A nanobody against a DUF1492 domain-containing protein

We begin with a nanobody of 115 residues, modelled with its CDR2 loop against the helices of a DUF1492 domain-containing protein from Lactobacillales, and with CDR3 and part of its framework along the end of the target chain.

Here is the target: MSEAKYLLQKIAFLDAEINSLIREHESVKSTLLKATDYSNEPVATTKRNTSEDKLVKLADKSSDIDLKIDELVDFKIMMGDYINRIEDIKYRIILREHYINGVPFSELPDVSDVIRYSERHLHRLHGEALLAFQEVLKDVS

And here is the starting nanobody: EVQLVESGGGLVQAGESLRLSCAASGSISSLSVMGWYRQPPGKQREGVAAIFPLDVKIYAESVKGRFAISKANAKNTVYLQMNSLRPEDTAVYYCKVTQGRRQYWGQGTQVTVSS

The predicted pose of the binder on its target:
């Protein structure tokens, strides 16, 4: 598997990880909201101090998750920028639609007239697009 | 700005190992691509290895299985472990960091492999 194809396949897994982290972030925020509602009620000083410690830990966890999401989103954007550096529009559309937008290879002719070709021709163009992407990778690496 | 300082070069016998280090001064983004190039005597500079964000690693075919790239984010340092060295690995080795469209290069460190 070429370095180009390996890197592009990693983009598809980034979406799954980003979505999973977003769900975790929402769960942590929901827990924070529930803990804040309890802290508004009169409670013993000892319980209030323990609740404040938990609130700080939850806020720290929420911030850590948010930073991770930002890193993964920024990496995905960076890889999209690398695709955008390819000169040939057919190659850019093939790679973006398949690897970024998740369009199955068999459906690519349906998304743009620019790449409405036979399956055999699209496989050849896909190979050429991977070579173009490899040249971008050599420049940035 | 970013300044890169390579170290770890030297003279070794064929079959031996060396570890190159590249320490970066200044602010390095977690989205940086860090890499090693080399320029053999009388030849054009060529890519050796690169490490992308999320620890994705790429190697030139001539070094796969012998060289390993790694980084220590806390130290802003990238390493190149070079095993089973051959005379054809003789070159000046350069560290490169790419942030967006900006590229930074080190001054280079000489690696000489004698038979």
């Amino acid at each position: 598997m070429s370095e180009a194809k390996y890197l592009l396949q990693k983009i598809a897994f980034l979406d799954a990880e980003i979505n999973s982290l977003i769900r975790e972030h929402e769960s942590v925020k929901s827990t924070l909201l529930k803990a804040t509602d309890y802290s508004n009620e009169p409670v013993a000083t000892t319980k209030r101090n323990t609740s404040e410690d938990k609130l700080v830990k939850l806020a720290d966890k929420s911030s850590d998750i948010d930073l991770k999401i930002d890193e993964l989103v920024d990496f995905k954007i960076m890889m999209g920028d690398y695709i955008n550096r390819i000169e040939d529009i057919k190659y850019r559309i093939i790679l973006r639609e398949h690897y970024i937008n998740g369009v199955p290879f068999s459906e690519l002719p349906d998304v743009s007239d620019v790449i409405r070709y036979s399956e055999r021709h699209l496989h050849r163009l896909h190979g050429e697009a991977l070579l173009a992407f490899q040249e971008v990778l050599k420049d940035v690496s | 700005e970013v300044q890169l300082v390579e170290s770890g070069g030297g003279l070794v016998q064929a079959g031996e190992s060396l570890r190159l280090s590249c320490a970066a001064s200044g602010s390095i983004s977690s989205l940086s691509v860090m890499g090693w190039y080399r320029q053999p005597p009388g030849k054009q500079r060529e890519g050796v290895a690169a490490i992308f964000p999320l620890d994705v690693k790429i190697y030139a075919e001539s070094v796969k299985g012998r060289f390993a790239i790694s980084k220590a984010n806390a130290k802003n340092t990238v390493y190149l472990q070079m095993n089973s060295l051959r005379p054809e690995d003789t070159a000046v080795y350069y560290c490169k960091v790419t942030q967006g469209r900006r590229q930074y290069w080190g001054q280079g460190t000489q690696v000489t492999v004698s038979s």

All the structures and binding effects that follow come from computation, not from measurement. Residues are numbered sequentially along each chain, not by an antibody scheme.

In CDR2, F52 lies against the target's L7, L137, V140 and S141, while P53, L54 and V56 extend that largely nonpolar contact. In CDR3, K96, T98 and Q103 form hydrogen bonds to the target backbone at D139 and V140. From the framework, Y37 bonds to the backbone of target K138, and K64 makes a salt bridge with target E3. Each variant is made from the best design so far, which we call the template, and compared with it.

1. Introducing T98->I is predicted to lower binding sharply. In the template, this CDR3 threonine rests on the target's V140 and hydrogen-bonds to its backbone. Isoleucine keeps the branched shape but replaces the hydroxyl with hydrocarbon, which may suit that polar backbone poorly. The variant has no reliable modelled position on the target, so this is an inference.

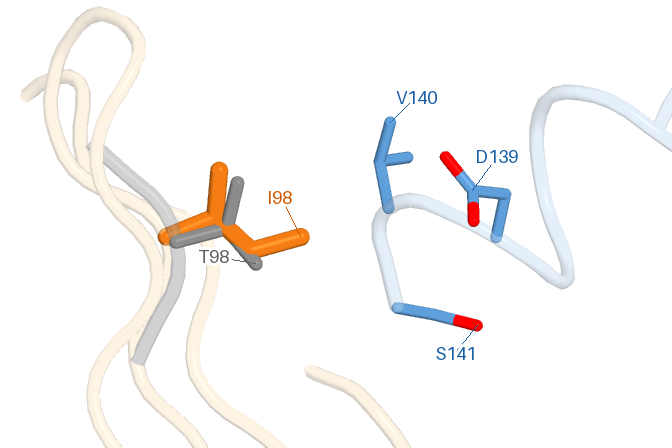
T98->I beside target D139, V140 and S141, with the old side chain in gray, the new one in orange and target residues in blue. Each close-up shows one of several predicted models, with close polar atoms joined by dashes; only those that persist from model to model count as bonds in the text.

2. If F52->L and P53->L are tested together, they should come out far behind the template. The phenylalanine ring covers target L7, L137, V140 and S141, and the proline meets target F75 and M78. Leucines are still hydrophobic, but offer neither a flat ring nor proline's restraint on the loop. Their contacts are uncertain, and this pair alone cannot divide the blame.

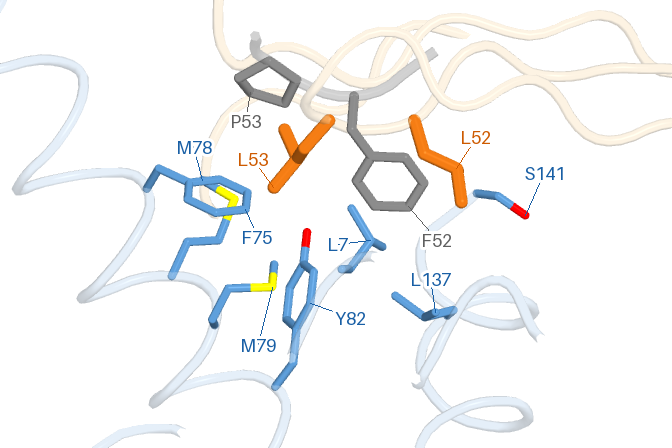
F52->L and P53->L, with target residues including L7, F75, M78 and L137.

3. F52->G is likely a major setback. Glycine removes the whole side chain that spans target L7 and L137, and no convincing complex emerges. Presumably the hydrophobic patch is left uncovered, and the loop may also become more flexible.

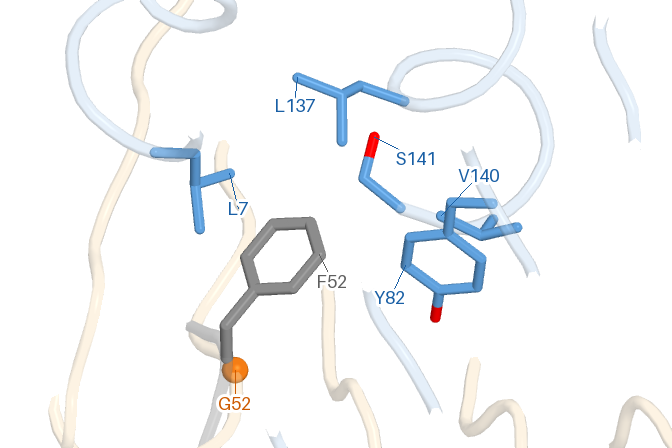
F52->G among target L7, Y82, L137, V140 and S141.

4. With Y59->W and G100->F, the modelled complex seems more loosely bound. Both sites are peripheral: Y59 in CDR2 only grazes target E3, and G100 in CDR3 only grazes target R85. Large rings could in principle add contact at an edge, but we have no trustworthy placement for them, and the old contacts do not explain the loss.

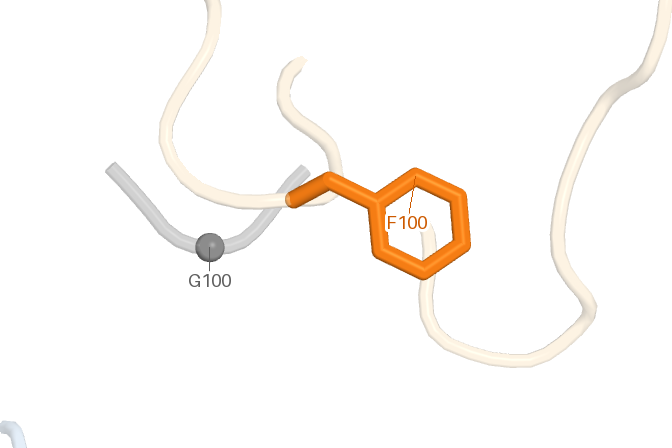
G100->F, with no target residue near enough to be drawn.

5. For P53->Y, the predicted effect on binding is unfavorable. Proline fits compactly against target F75 and M78, whereas the tyrosine variant cannot be placed with confidence. Like leucine earlier, tyrosine adds bulk and frees the backbone, so the site may prefer proline's small, rigid ring.

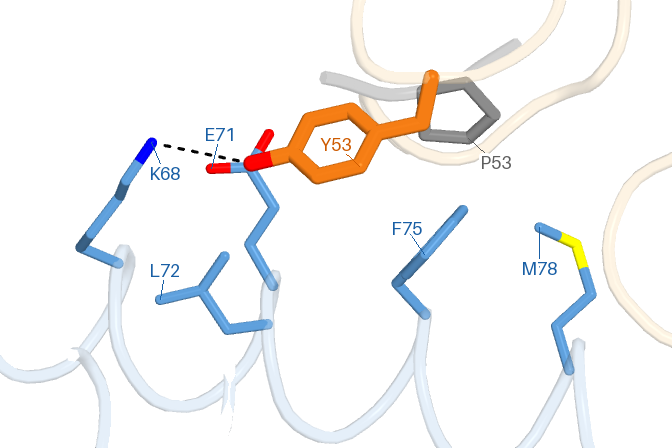
P53->Y near target E71, L72, F75 and M78.

6. Introducing L54->S and G100->N is expected to weaken binding greatly. L54 sits on a hydrophobic patch made by target L14, L72 and F75, while G100 hardly reaches the target. A small polar serine would cover that patch poorly, which makes it the natural suspect, but the two substitutions are not separated and the new contacts are unresolved.

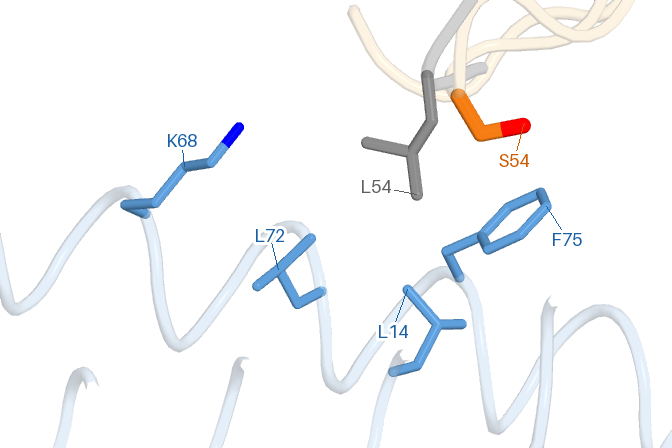
L54->S with target L14, K68, L72 and F75.

7. A variant carrying A50->Q and Y59->D should finish well behind the template. In CDR2, the small A50 tucks against target S141, and Y59 brushes target E3. Glutamine might crowd the first site, and aspartate brings a negative charge near a glutamate at the second. Without a dependable structure, either or both could be responsible.

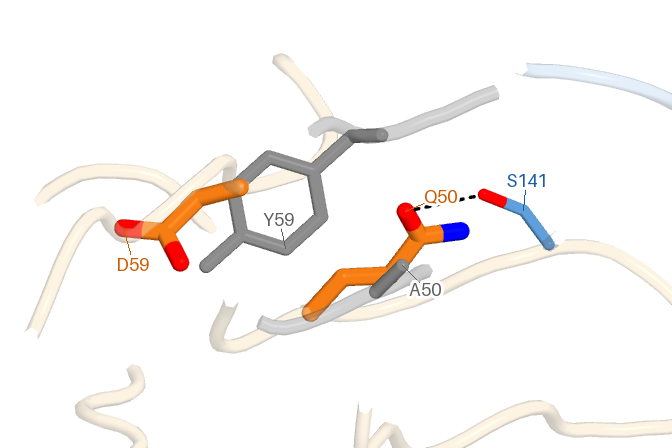
A50->Q and Y59->D, shown with target S141.

8. V56->T is likely a large step backward. This CDR2 valine nestles against target Y6, L7 and K10. Threonine has almost the same shape, with a hydroxyl in place of a methyl group. We cannot say where it ends up, but burying a hydroxyl without a partner is costly, so the result suggests that this site needs a nonpolar surface.

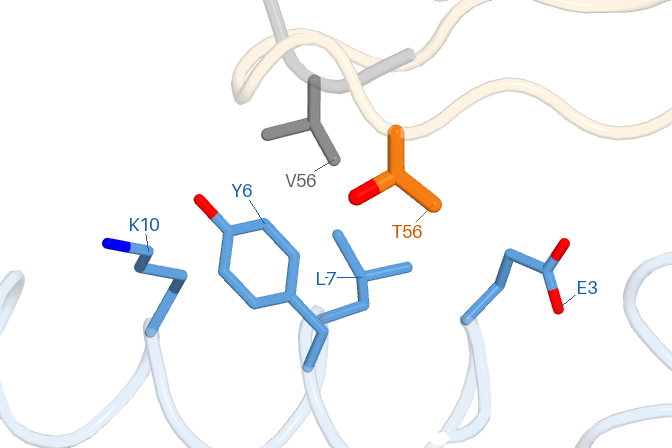
V56->T alongside target E3, Y6, L7 and K10.

9. With F52->A, the computed complex seems much less tightly bound, and its arrangement is unclear. Alanine's methyl group cannot stretch across target L7, L137 and V140 as the ring does. Because alanine lacks glycine's unusual flexibility, the missing side chain becomes the simpler explanation for both results.

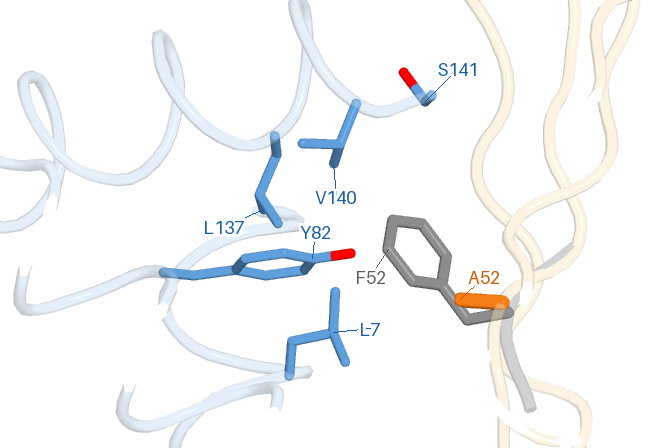
F52->A, with target L7, Y82, L137, V140 and S141 around it.

10. For A50->G with F52->I, the expected effect is strongly unfavorable. Glycine gives up the methyl group that meets target S141, and isoleucine puts a shorter, branched group where the ring meets target L137 and V140. No clear binding geometry results. This fits a need for the ring, although position 50 may contribute too.

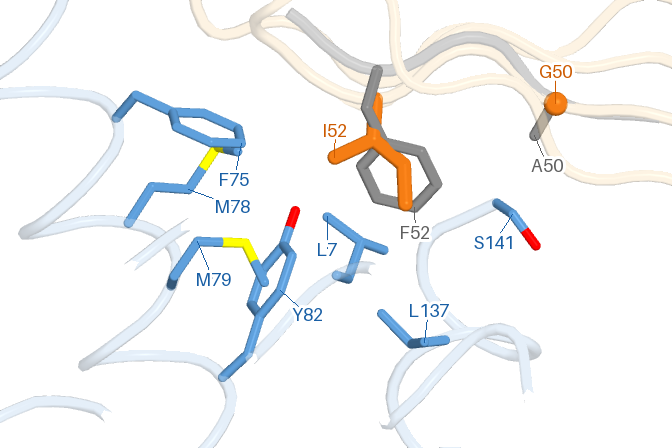
A50->G and F52->I, with target residues including L7, Y82, L137 and S141.

11. Introducing Y59->R is predicted to reduce binding. The tyrosine only skims target E3, and the arginine, despite its complementary charge, makes no lasting contact with the target. Elsewhere, binder K64 loses its salt bridge to E3, and binder L54 loses contact with target L14. The cost therefore appears to be indirect.

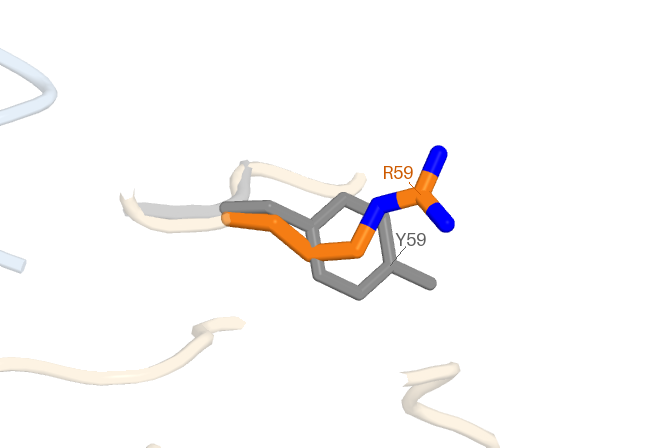
Y59->R, with no target residue within drawing range.

12. If F52->L is tested alone, it should fall far short of the template, so the loss in variant 2 does not require a change at P53. Again the nanobody has no well-defined placement. Hydrophobicity alone seems insufficient here: the target surface formed by L7, L137 and V140 probably needs the reach and flat face of phenylalanine.

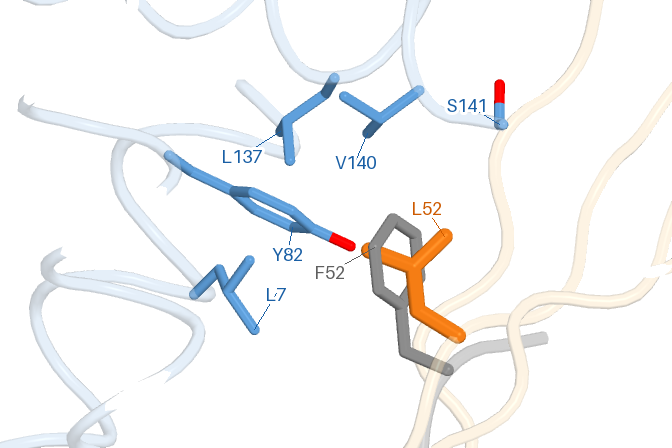
F52->L amid target L7, Y82, L137, V140 and S141.

13. T98->R is likely a setback. Arginine can donate hydrogen bonds, but from the end of a long chain, so it may not reproduce threonine's close fit to target V140. It also adds positive charge to a loop that already lies near target R85. Its actual contacts are uncertain, but both replacements at this position are larger than threonine and lack its hydroxyl.

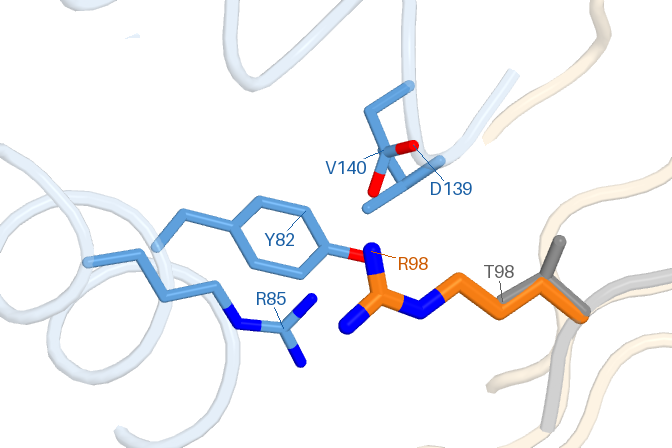
T98->R near target Y82, R85, D139 and V140.

14. With L54->Y and K57->R, both in CDR2, the modelled complex seems far more tightly bound. Where leucine touched target L14, L72 and F75, tyrosine lies against K10 and F75, and an aromatic ring can suit both a lysine's hydrocarbon stem and another ring. K57 had no steady contact, and R57 just reaches target E3. The whole nanobody also shifts: its L31 gains contact with target E71, and its V56 with target E3. In exchange, it gives up the K64 salt bridge and the hydrogen bonds from K96 and T98 to the target backbone, so those links appear dispensable in this arrangement. The contacts point toward the tyrosine, but neither substitution is tested alone. Both go forward into the new template.

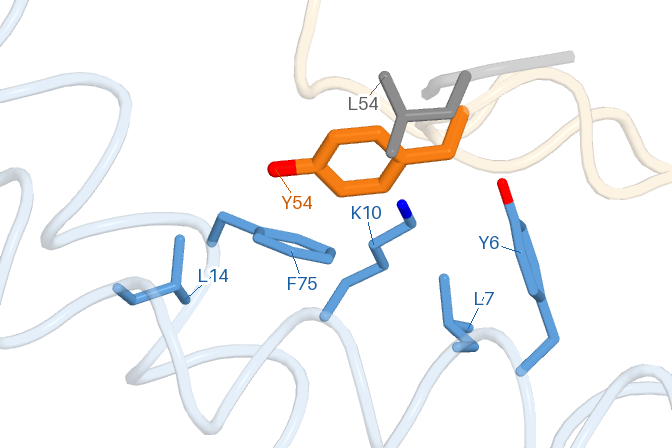
L54->Y with target Y6, L7, K10, L14 and F75.

15. For S30->R, the predicted effect on binding is favorable. This CDR1 serine scarcely reaches target K68 and E71, whereas the longer arginine lies against E71. Opposite charges may help, although the model shows packing and no salt bridge. We keep this substitution as well.

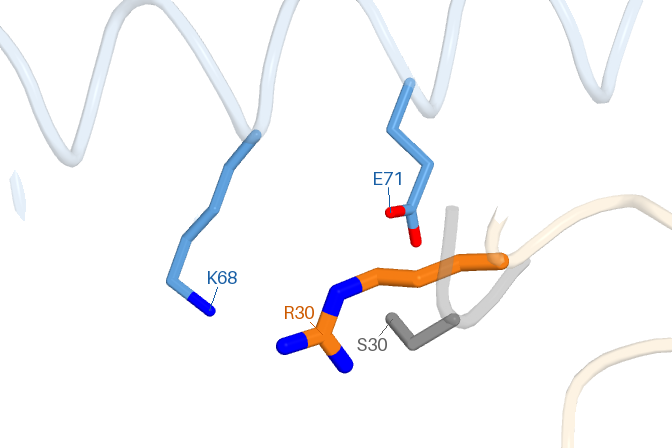
S30->R beside target K68 and E71.

The best design overall thus carries S30->R, L54->Y and K57->R, and is predicted to bind far better than the starting nanobody.

Here is its sequence: EVQLVESGGGLVQAGESLRLSCAASGSISRLSVMGWYRQPPGKQREGVAAIFPYDVRIYAESVKGRFAISKANAKNTVYLQMNSLRPEDTAVYYCKVTQGRRQYWGQGTQVTVSS

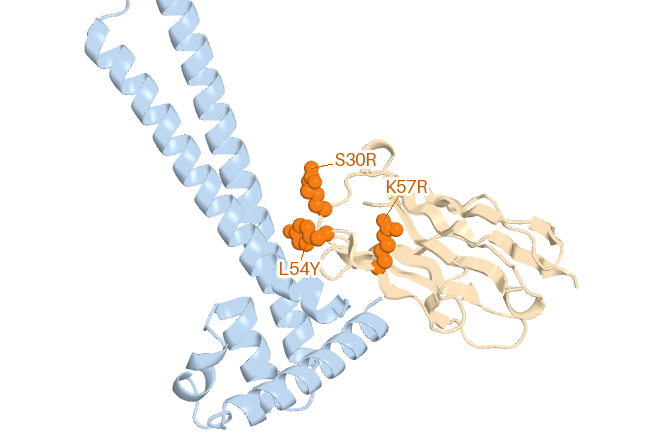
The whole final complex, with the target in pale blue, the binder in pale orange and the side chains that differ from the start as orange spheres.

This interface is modelled with confidence, and it rests mainly on CDR1 and CDR2. The binder's Y54 now touches target K10, L14 and F75 and hydrogen-bonds to E71, the same glutamate that binder R30 and L31 lean on. The binder's F52 lies against target Y82, L137, V140 and S141, and framework Y37 bonds to the backbone of S141.

So what does this target want from a binder? The predictions favor a closely fitted hydrophobic core in CDR2: phenylalanine at 52, compact proline at 53 against target M78, and nonpolar valine at 56 against target Y6 and L7. Around that core they favor tyrosine at 54 together with arginine at 57, and a long, positive arginine at 30 reaching target E71. They argue against smaller or aliphatic residues at 52, bulk at 53 and polarity at 56. In the starting arrangement they also favor keeping the binder's T98 and Y59 and, on the weaker evidence of paired substitutions, keeping A50 and G100 and avoiding a small polar residue at 54.